Researcher: The target is DNA-directed RNA polymerase II subunit RPB7, from Porphyridiaceae.

Target sequence: MYYVLQLQRRVQIEPRLFNRNIEQTIIQKLINDVEGKFAGGNGFVVAVINLVHGVPSGQLDDGTGFAIFPVTYNAIVYRPFKNEVVDAIVSRVTQHGFFAEAGPLTIFVSHHLIPEDMAYQSMPEGFVSTDQGETITRDTKVRLKIIGLKIEVTDISATGSMRDDYLGVNE

Starting minibinder: QRFSIIEFIKRFRDELREVLNSDPSYEEKKEFLERLYEEARKYRNPQDKEELIELIEAIEPILFQ

The predicted pose of the binder on its target:
Amino acid sequence: MYYVLQLQRRVQIEPRLFNRNIEQTIIQKLINDVEGKFAGGNGFVVAVINLVHGVPSGQLDDGTGFAIFPVTYNAIVYRPFKNEVVDAIVSRVTQHGFFAEAGPLTIFVSHHLIPEDMAYQSMPEGFVSTDQGETITRDTKVRLKIIGLKIEVTDISATGSMRDDYLGVNE
Amino acid sequence: QRFSIIEFIKRFRDELREVLNSDPSYEEKKEFLERLYEEARKYRNPQDKEELIELIEAIEPILFQ
Repeated sequence: MYYVLQLQRRVQIEPRLFNRNIEQTIIQKLINDVEGKFAGGNGFVVAVINLVHGVPSGQLDDGTGFAIFPVTYNAIVYRPFKNEVVDAIVSRVTQHGFFAEAGPLTIFVSHHLIPEDMAYQSMPEGFVSTDQGETITRDTKVRLKIIGLKIEVTDISATGSMRDDYLGVNE
Repeated sequence: QRFSIIEFIKRFRDELREVLNSDPSYEEKKEFLERLYEEARKYRNPQDKEELIELIEAIEPILFQ
């Protein structure tokens, strides 16, 4: 699920980067620091939008000489849920199953959770249906159900299934 | 046309930031918002369309704050 959230971060800026557009400098540093990254219970930060309260007063870090800006910002986040149905793009195929990307989320689908009539082949590498003419290769679009989530300190991984009537290869 | 929500966000992310940084007029904000809704309505999957519309509705107060 995608959400707009207000998040907080202490953004460090080197004094040499100060300029008349300090707000843009802070936003760009913020983007580099958080976009595409896991933010714990908030999920993945997909897009930084803007600062909520403008640029706060900078605080000097005596140890480094950097300025610290404690900003509040609007962001679009993605937070995956167990049993969520997502569209994803296959990134890698192996004999054990395939990996697909749903935005920032990587989903592994075991070959046990691929339809029984699809068999692995190595050249070209993929899973191929014998009775429907469907294939699963890199860049194939698929509809998956998230059946498991593993949440770690710095990352999240998921397992998915194609084994239901409303799941499978998309056009 | 069938697009994922992430591709919608990627396409409009830079544009949204540019609009917010350019000190846009009310009409420019309105035109941008109308384009977002128009693009979201092109999605065939009703769940994806509804999620995009809800996301655009959440962005709207940021544009007009």

Modeller: All structures and outcomes here are computed, with each effect coming from a comparison of predicted interfaces and none from measurement.

Researcher: The first round makes R17H, L55F and A58V in the binder. R17 touches the target's I31, forms a salt bridge with its E35 and hydrogen-bonds to its V48 backbone. L55 rests on target I76, and A58 on target V4. What happens?

Modeller: The calculation strongly disfavors the trio, and no reliable binding pose emerges. Histidine probably lacks arginine's reach and charge, while the other two add bulk, but their effects cannot be separated.

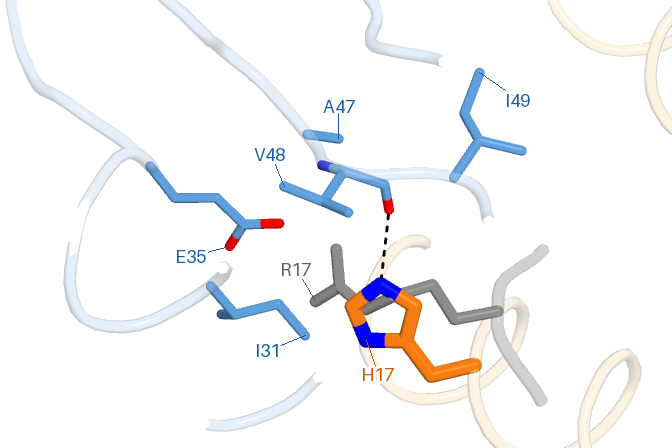
R17H near target I31, E35, V48 and I49, with the old side chain gray, the new one orange and target residues blue. Only one of the repeated predictions is pictured each time, with dashes for its possible hydrogen bonds; the text goes by what most predictions agree on, which may be fewer bonds.

Researcher: What about P46S, in the binder's third helix? The proline makes no consistent contact with the target.

Modeller: It scores above the starting design and becomes the baseline. Serine also stays off the target, but binder R13 gains contacts with target V48 and I49, while binder R17 loses target I31 and E35. The benefit looks indirect, perhaps through a change in backbone flexibility.

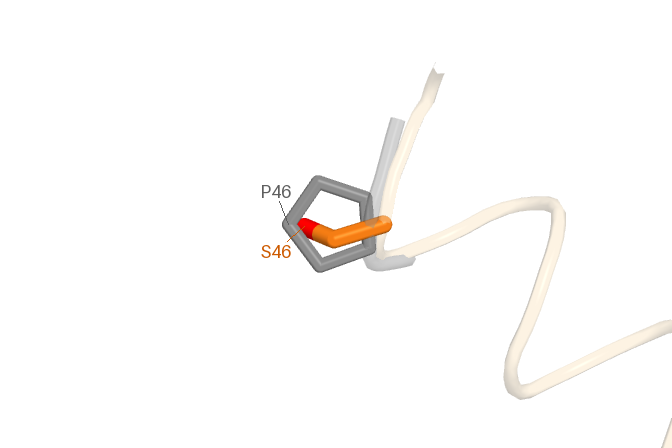
P46S, with no target residue close enough to be drawn.

Researcher: Next is I62F. This third-helix isoleucine sits against the target's I49 and N74.

Modeller: It falls far below the baseline, and the binder cannot be placed with confidence. A rigid aromatic ring may be too large for that spot.

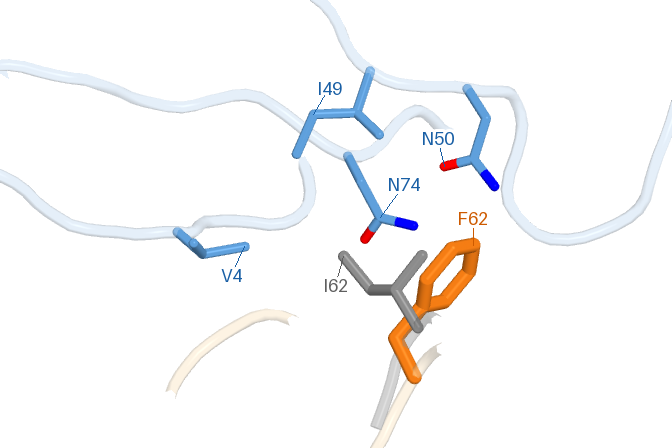
I62F beside target V4, I49, N50 and N74.

Researcher: Now I9L, K10R and R17E, all in the first helix. I9 lies on target Y2, V46 and I76, and K10 grazes target E35 and V46. R17 currently touches target I27 and I49 and hydrogen-bonds to target Q24 and the I49 backbone.

Modeller: Together they are predicted to diminish binding sharply. L9 keeps the same partners and R10 bonds to the target's V46 backbone, but E17 holds nothing steadily. Losing the long, positive hydrogen-bond donor is a plausible cause, though it is not tested alone.

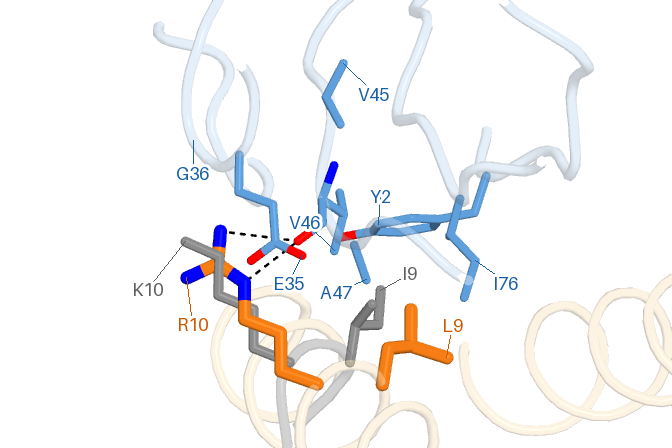
I9L and K10R among target Y2, E35, V46 and I76.

Researcher: How do I5T and L16A fare? I5 leans on the target's Y2 and L16 on its I49.

Modeller: The pair is heavily disfavored, with no dependable pose. Both substitutions remove nonpolar surface from the first helix, which likely loosens its hold on the target.

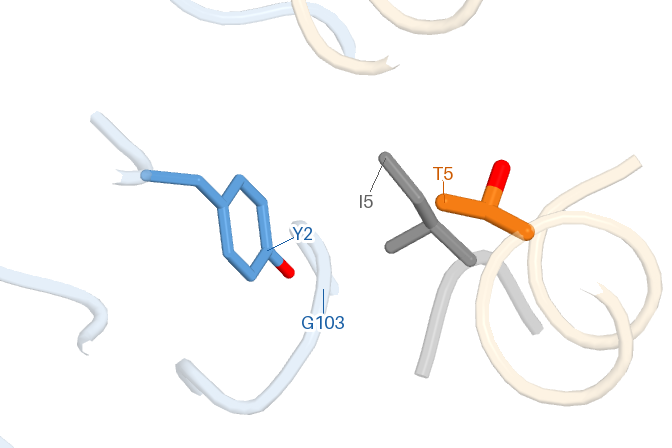
I5T next to target Y2 and G103.

Researcher: The following round combines K10Y, Q47V and E51Q. K10 only brushes target E35 and V46, Q47 hydrogen-bonds to the target's V85 backbone, and E51 is at the fringe of target M1 and Y2.

Modeller: The calculation favors this set, so all three join the baseline. Q51 settles on target M1 and bonds to the Y2 backbone. Y10 skims target V46, G103 and P104, V47 has no lasting contact, and binder E7 gains a salt bridge with target K141. Glutamine's neutral amide, which both donates and accepts hydrogen bonds, may suit the exposed strand edge, but the credit belongs to the group.

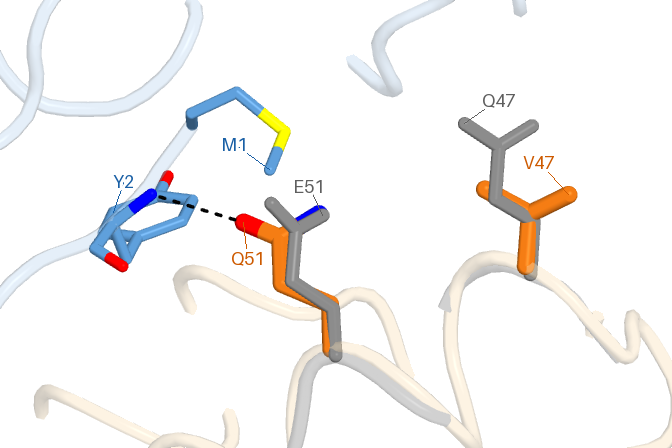
E51Q and Q47V, shown with target M1 and Y2.

Researcher: And I59V alone? That third-helix isoleucine contacts the target's V4 and I76.

Modeller: It scores below the baseline. Valine only grazes target V4 and I49, and binder I5 and I9 lose target Y2 and I76, respectively. One carbon fewer apparently loosens the packing beyond the site itself.

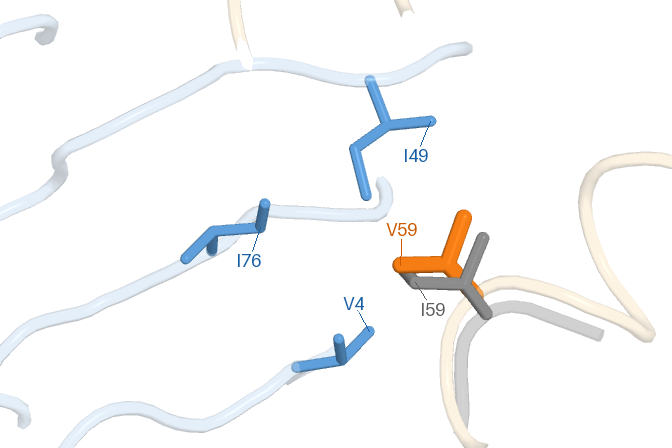
I59V with target V4, I49 and I76.

Researcher: Consider R2K, I5F and I62F. R2, in a loop, has no regular partner now. I5 is on target Y2, and I62 on target I49 and N74.

Modeller: Predicted binding drops steeply, and the binder shifts. K2 stays unengaged, F5 moves to target G103 and P104, and F62 adds target V4. Binder I6 loses target Y2 and G103, suggesting that the rings make their contacts at the expense of the existing fit.

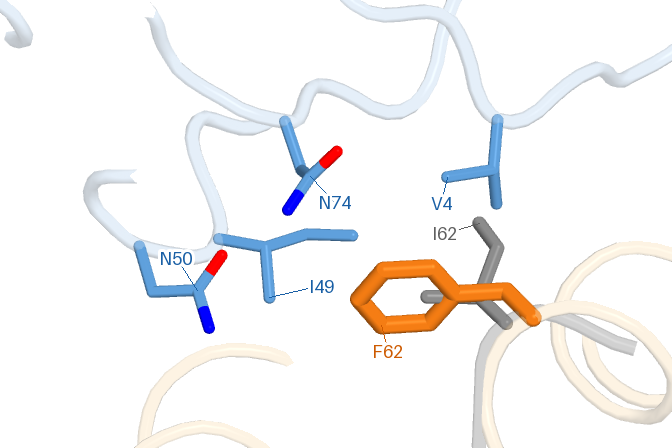
I62F alongside target V4, I49, N50 and N74.

Researcher: What if I5F comes with K49R? I5 touches target Y2, while the binder's K49 has no stable target contact.

Modeller: That ranks far below the baseline. R49 finds no partner, F5 trades target Y2 for G103, and the pose moves, again pulling binder I6 off the target. The ring at position 5 is the likelier culprit, being the substitution at the interface.

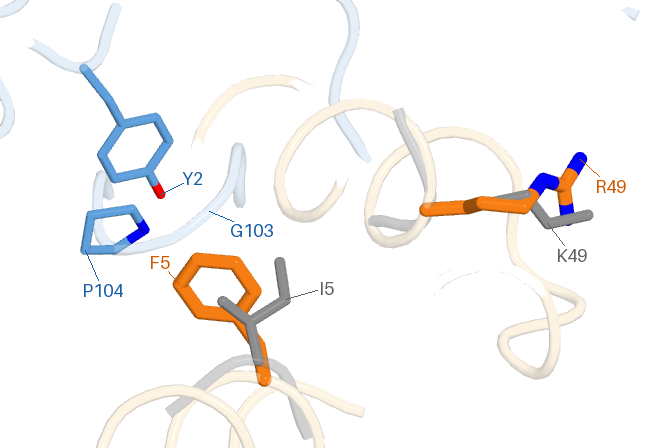
I5F and K49R, shown with target Y2, G103 and P104.

Researcher: Then I62F by itself on the current baseline, where the isoleucine still meets target I49 and N74?

Modeller: It is strongly disfavored here too. The ring touches target V4 and N74 but gives up I49, while binder L20 loses target N50 and binder Q51 loses target M1. Phenylalanine alone is enough to do the damage, probably through poor shape fit.

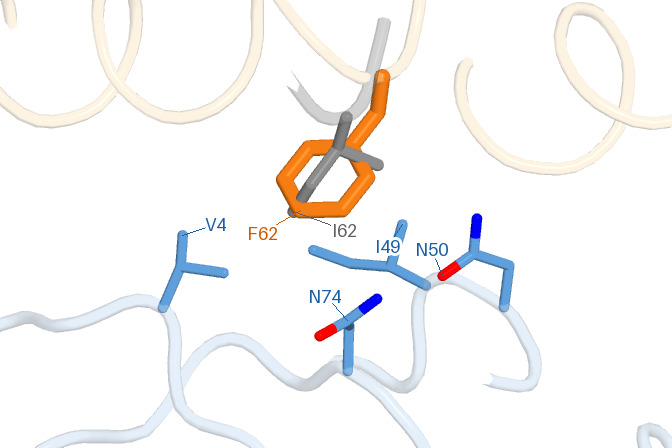
I62F amid target V4, I49, N50 and N74.

Researcher: How about L16K? The leucine, in the first helix, lies against target I49.

Modeller: The calculation puts it far beneath the baseline. Lysine still touches target I49 and bonds to the V48 backbone, but binder R17 loses its own bond to that backbone. The two may compete, and placing a charge against a nonpolar side chain is probably costly.

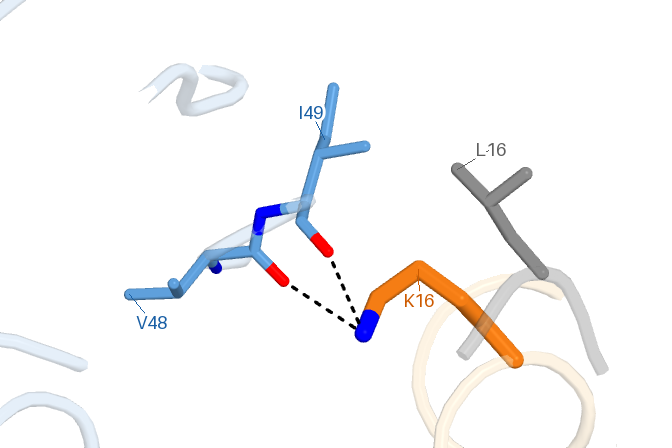
L16K by target V48 and I49.

Researcher: Suppose I5F and I62F are the only substitutions, replacing the isoleucines on target Y2 and on target I49 and N74.

Modeller: They are predicted to diminish binding greatly. F5 goes to target G103 and P104, F62 adds target V4, and binder I6 loses target Y2 and G103 as the pose slides. This resembles the round that included R2K, so that substitution is not needed for the loss.

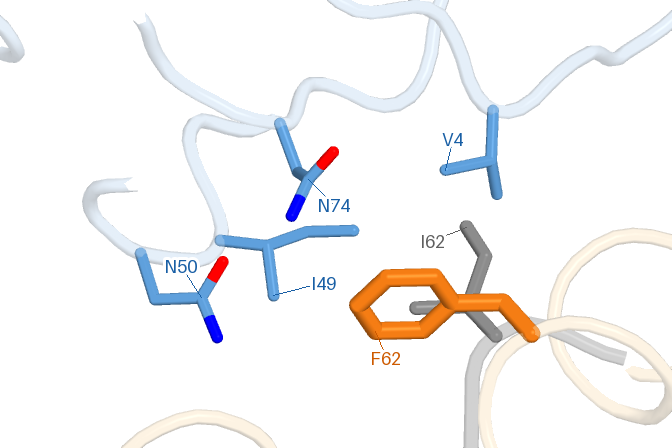
I62F facing target V4, I49, N50 and N74.

Researcher: Next come N45Y and I62L. N45, in a loop, just reaches target R143, and I62 rests on target I49 and N74.

Modeller: This pair is predicted to boost binding, and both are kept. Y45 lies against target R143, and L62 retains both of isoleucine's partners. An aromatic face can pair well with arginine's flat, charged end, and leucine preserves size and nonpolar character. Either or both could account for the gain.

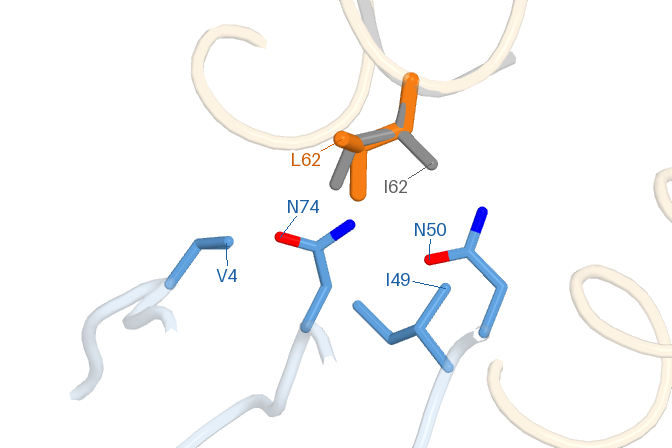
I62L with target V4, I49, N50 and N74.

Researcher: What of R2K, I59V and L62F? R2 grazes target E171, I59 contacts target V4 and I76, and L62 contacts target I49 and N74.

Modeller: They score far below the new baseline. K2 changes little, V59 keeps only a faint touch on target V4, and F62 exchanges target I49 for V4. Binder I6 and R13 lose contacts too. The result fits the earlier losses with valine at 59 and phenylalanine at 62.

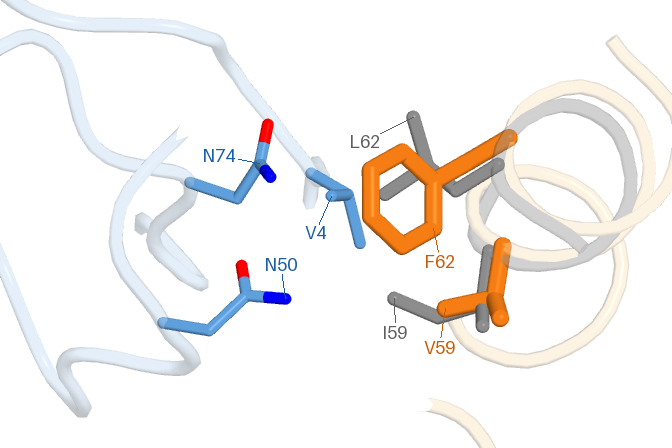
L62F and I59V near target V4, N50 and N74.

Researcher: Take I9V, Y45N and D48L. I9 touches target Y2 and I76, and Y45 touches target R143. D48 forms a salt bridge with that arginine, though it also sits near the negative target D87.

Modeller: The combination is strongly disfavored. V9 touches target Y2 and V46 but no longer I76, and neither N45 nor L48 engages the target. Abandoning both contacts with target R143 may outweigh any relief from repulsion, although the shorter valine could also contribute.

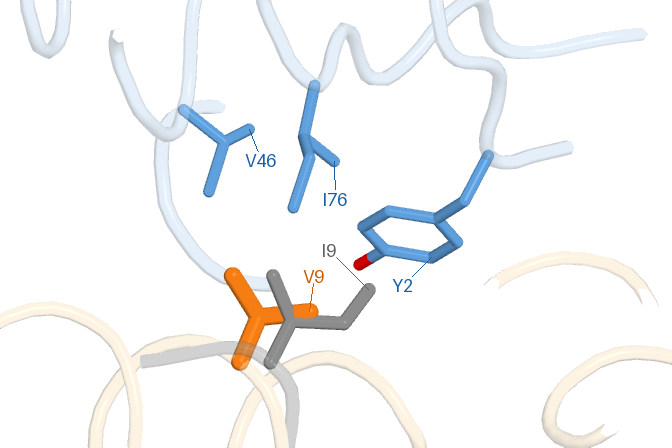
I9V among target Y2, V46 and I76.

Researcher: And Y10F, F12W and L62Y? Y10 lightly touches target V46, G103 and P104, F12 rests on target I76, and L62 on target I49 and N74.

Modeller: Predicted binding falls a long way, with a displaced pose. F10 and W12 have no steady partners. Y62 touches target V4 and I49 and hydrogen-bonds to its N50, but binder I6 loses target Y2 and V46. The larger rings may prevent the helices from seating as before.

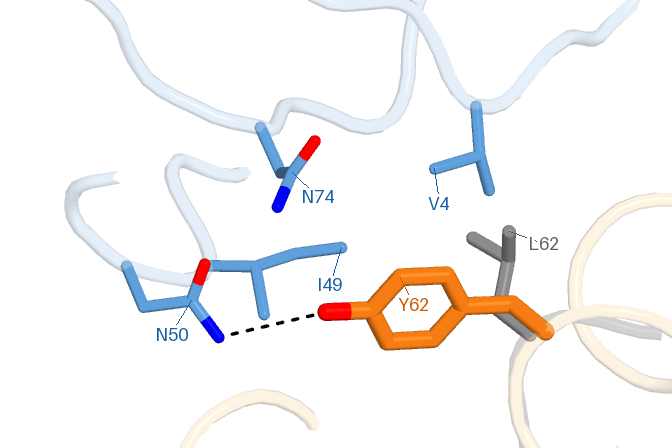
L62Y beside target V4, I49, N50 and N74.

Researcher: What does L20S do? This first-helix leucine sits against the target's N50.

Modeller: It scores above the baseline and is carried forward. Serine still touches target N50. Binder N21 trades a hydrogen bond with target Q24 for one with the I49 backbone, binder R17 gains target V48 and binder I9 gains target V46, though binder F12 leaves target I76. A small polar residue plausibly suits the neighboring asparagine and lets the helix settle closer.

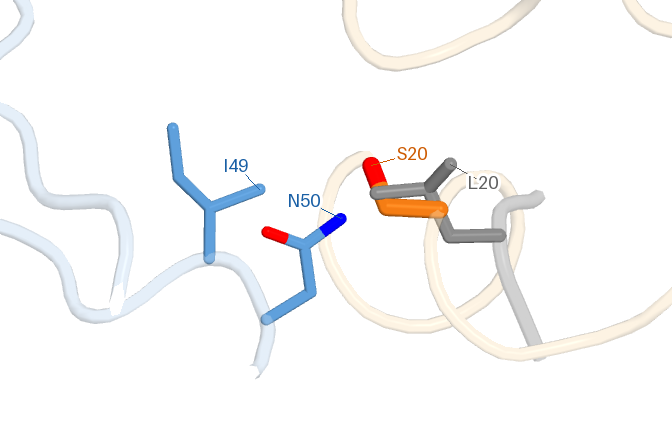
L20S next to target I49 and N50.

Researcher: Now I5F, I59V and L62F. I5 is on target Y2, I59 only skims target V4 and I76 at this point, and L62 is on target I49 and N74.

Modeller: The calculation disfavors them by a wide margin. F5 spans target Y2, G103 and P104, V59 meets target I76, and F62 adds target V4. Yet the binder shifts, and its I6 loses target Y2, V46 and G103. Extra local contacts seem unable to repay that disruption.

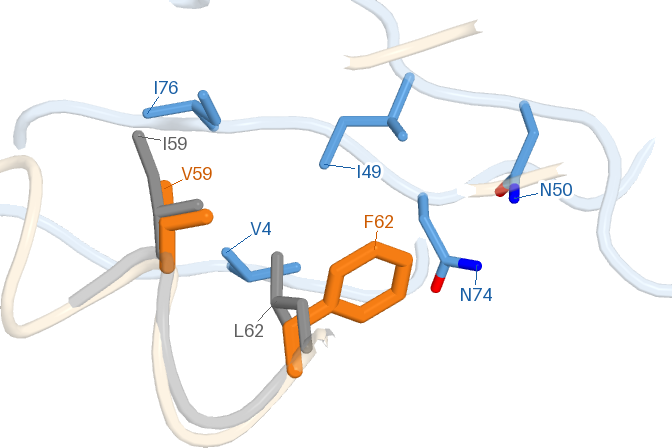
L62F and I59V with target V4, I49, N50, N74 and I76.

Researcher: How about I6V and R13V? I6 touches target Y2, V46 and G103. R13 forms a salt bridge with target E35, bonds to the target's V46 backbone and lies on its A47.

Modeller: They land far below the baseline. V6 retains only target G103, and V13 only target A47. Valine is presumably too short to fill the first site, and its side chain offers neither charge nor hydrogen bonds at the second.

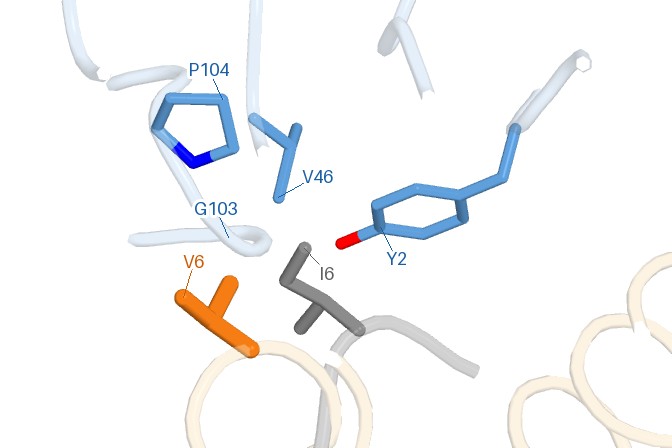
I6V near target Y2, V46, G103 and P104.

Researcher: Which design comes out best overall?

Modeller: The one carrying K10Y, L20S, N45Y, P46S, Q47V, E51Q and I62L. It scores far above the start, and its interface is predicted with confidence.

Final sequence: QRFSIIEFIYRFRDELREVSNSDPSYEEKKEFLERLYEEARKYRYSVDKEQLIELIEAIEPLLFQ

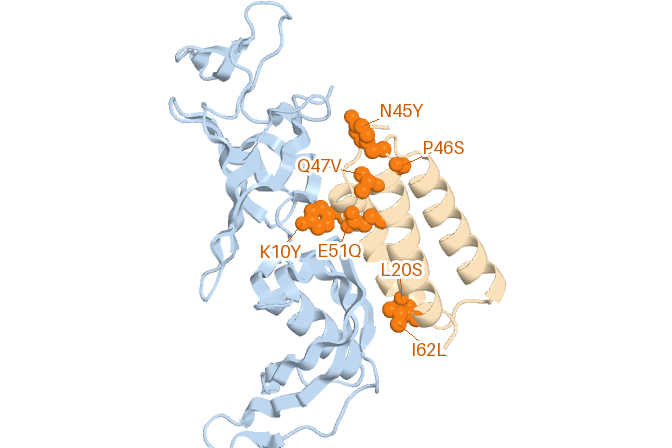
The whole final complex, with the target pale blue, the binder pale orange and the side chains that differ from the start as orange spheres.

Researcher: What does this target want from a binder?

Modeller: The predictions favor well-fitted aliphatic side chains against its strands. Binder I5, I6 and I9 surround target Y2, binder L16 and L62 cover target I49, and binder L55 and A58 meet target I76 and V4. Position 59 does better with isoleucine than valine.

Around that core, they favor long, positive hydrogen-bond donors at binder positions 13 and 17, reaching target E35 and the backbone of target V46 and V48, and a small polar residue at 20 beside target N50. Binder Q51 at the target's Y2 backbone, and binder Y45 and D48 at target R143, also belong to the preferred design, though their support comes from combined substitutions.

The calculations argue against phenylalanine at binder position 62, lysine at 16 and, less directly, a ring at 5. Combinations that shorten the core side chains or remove either arginine also fare badly, so keep the close fit, even where a larger residue would touch more of the target.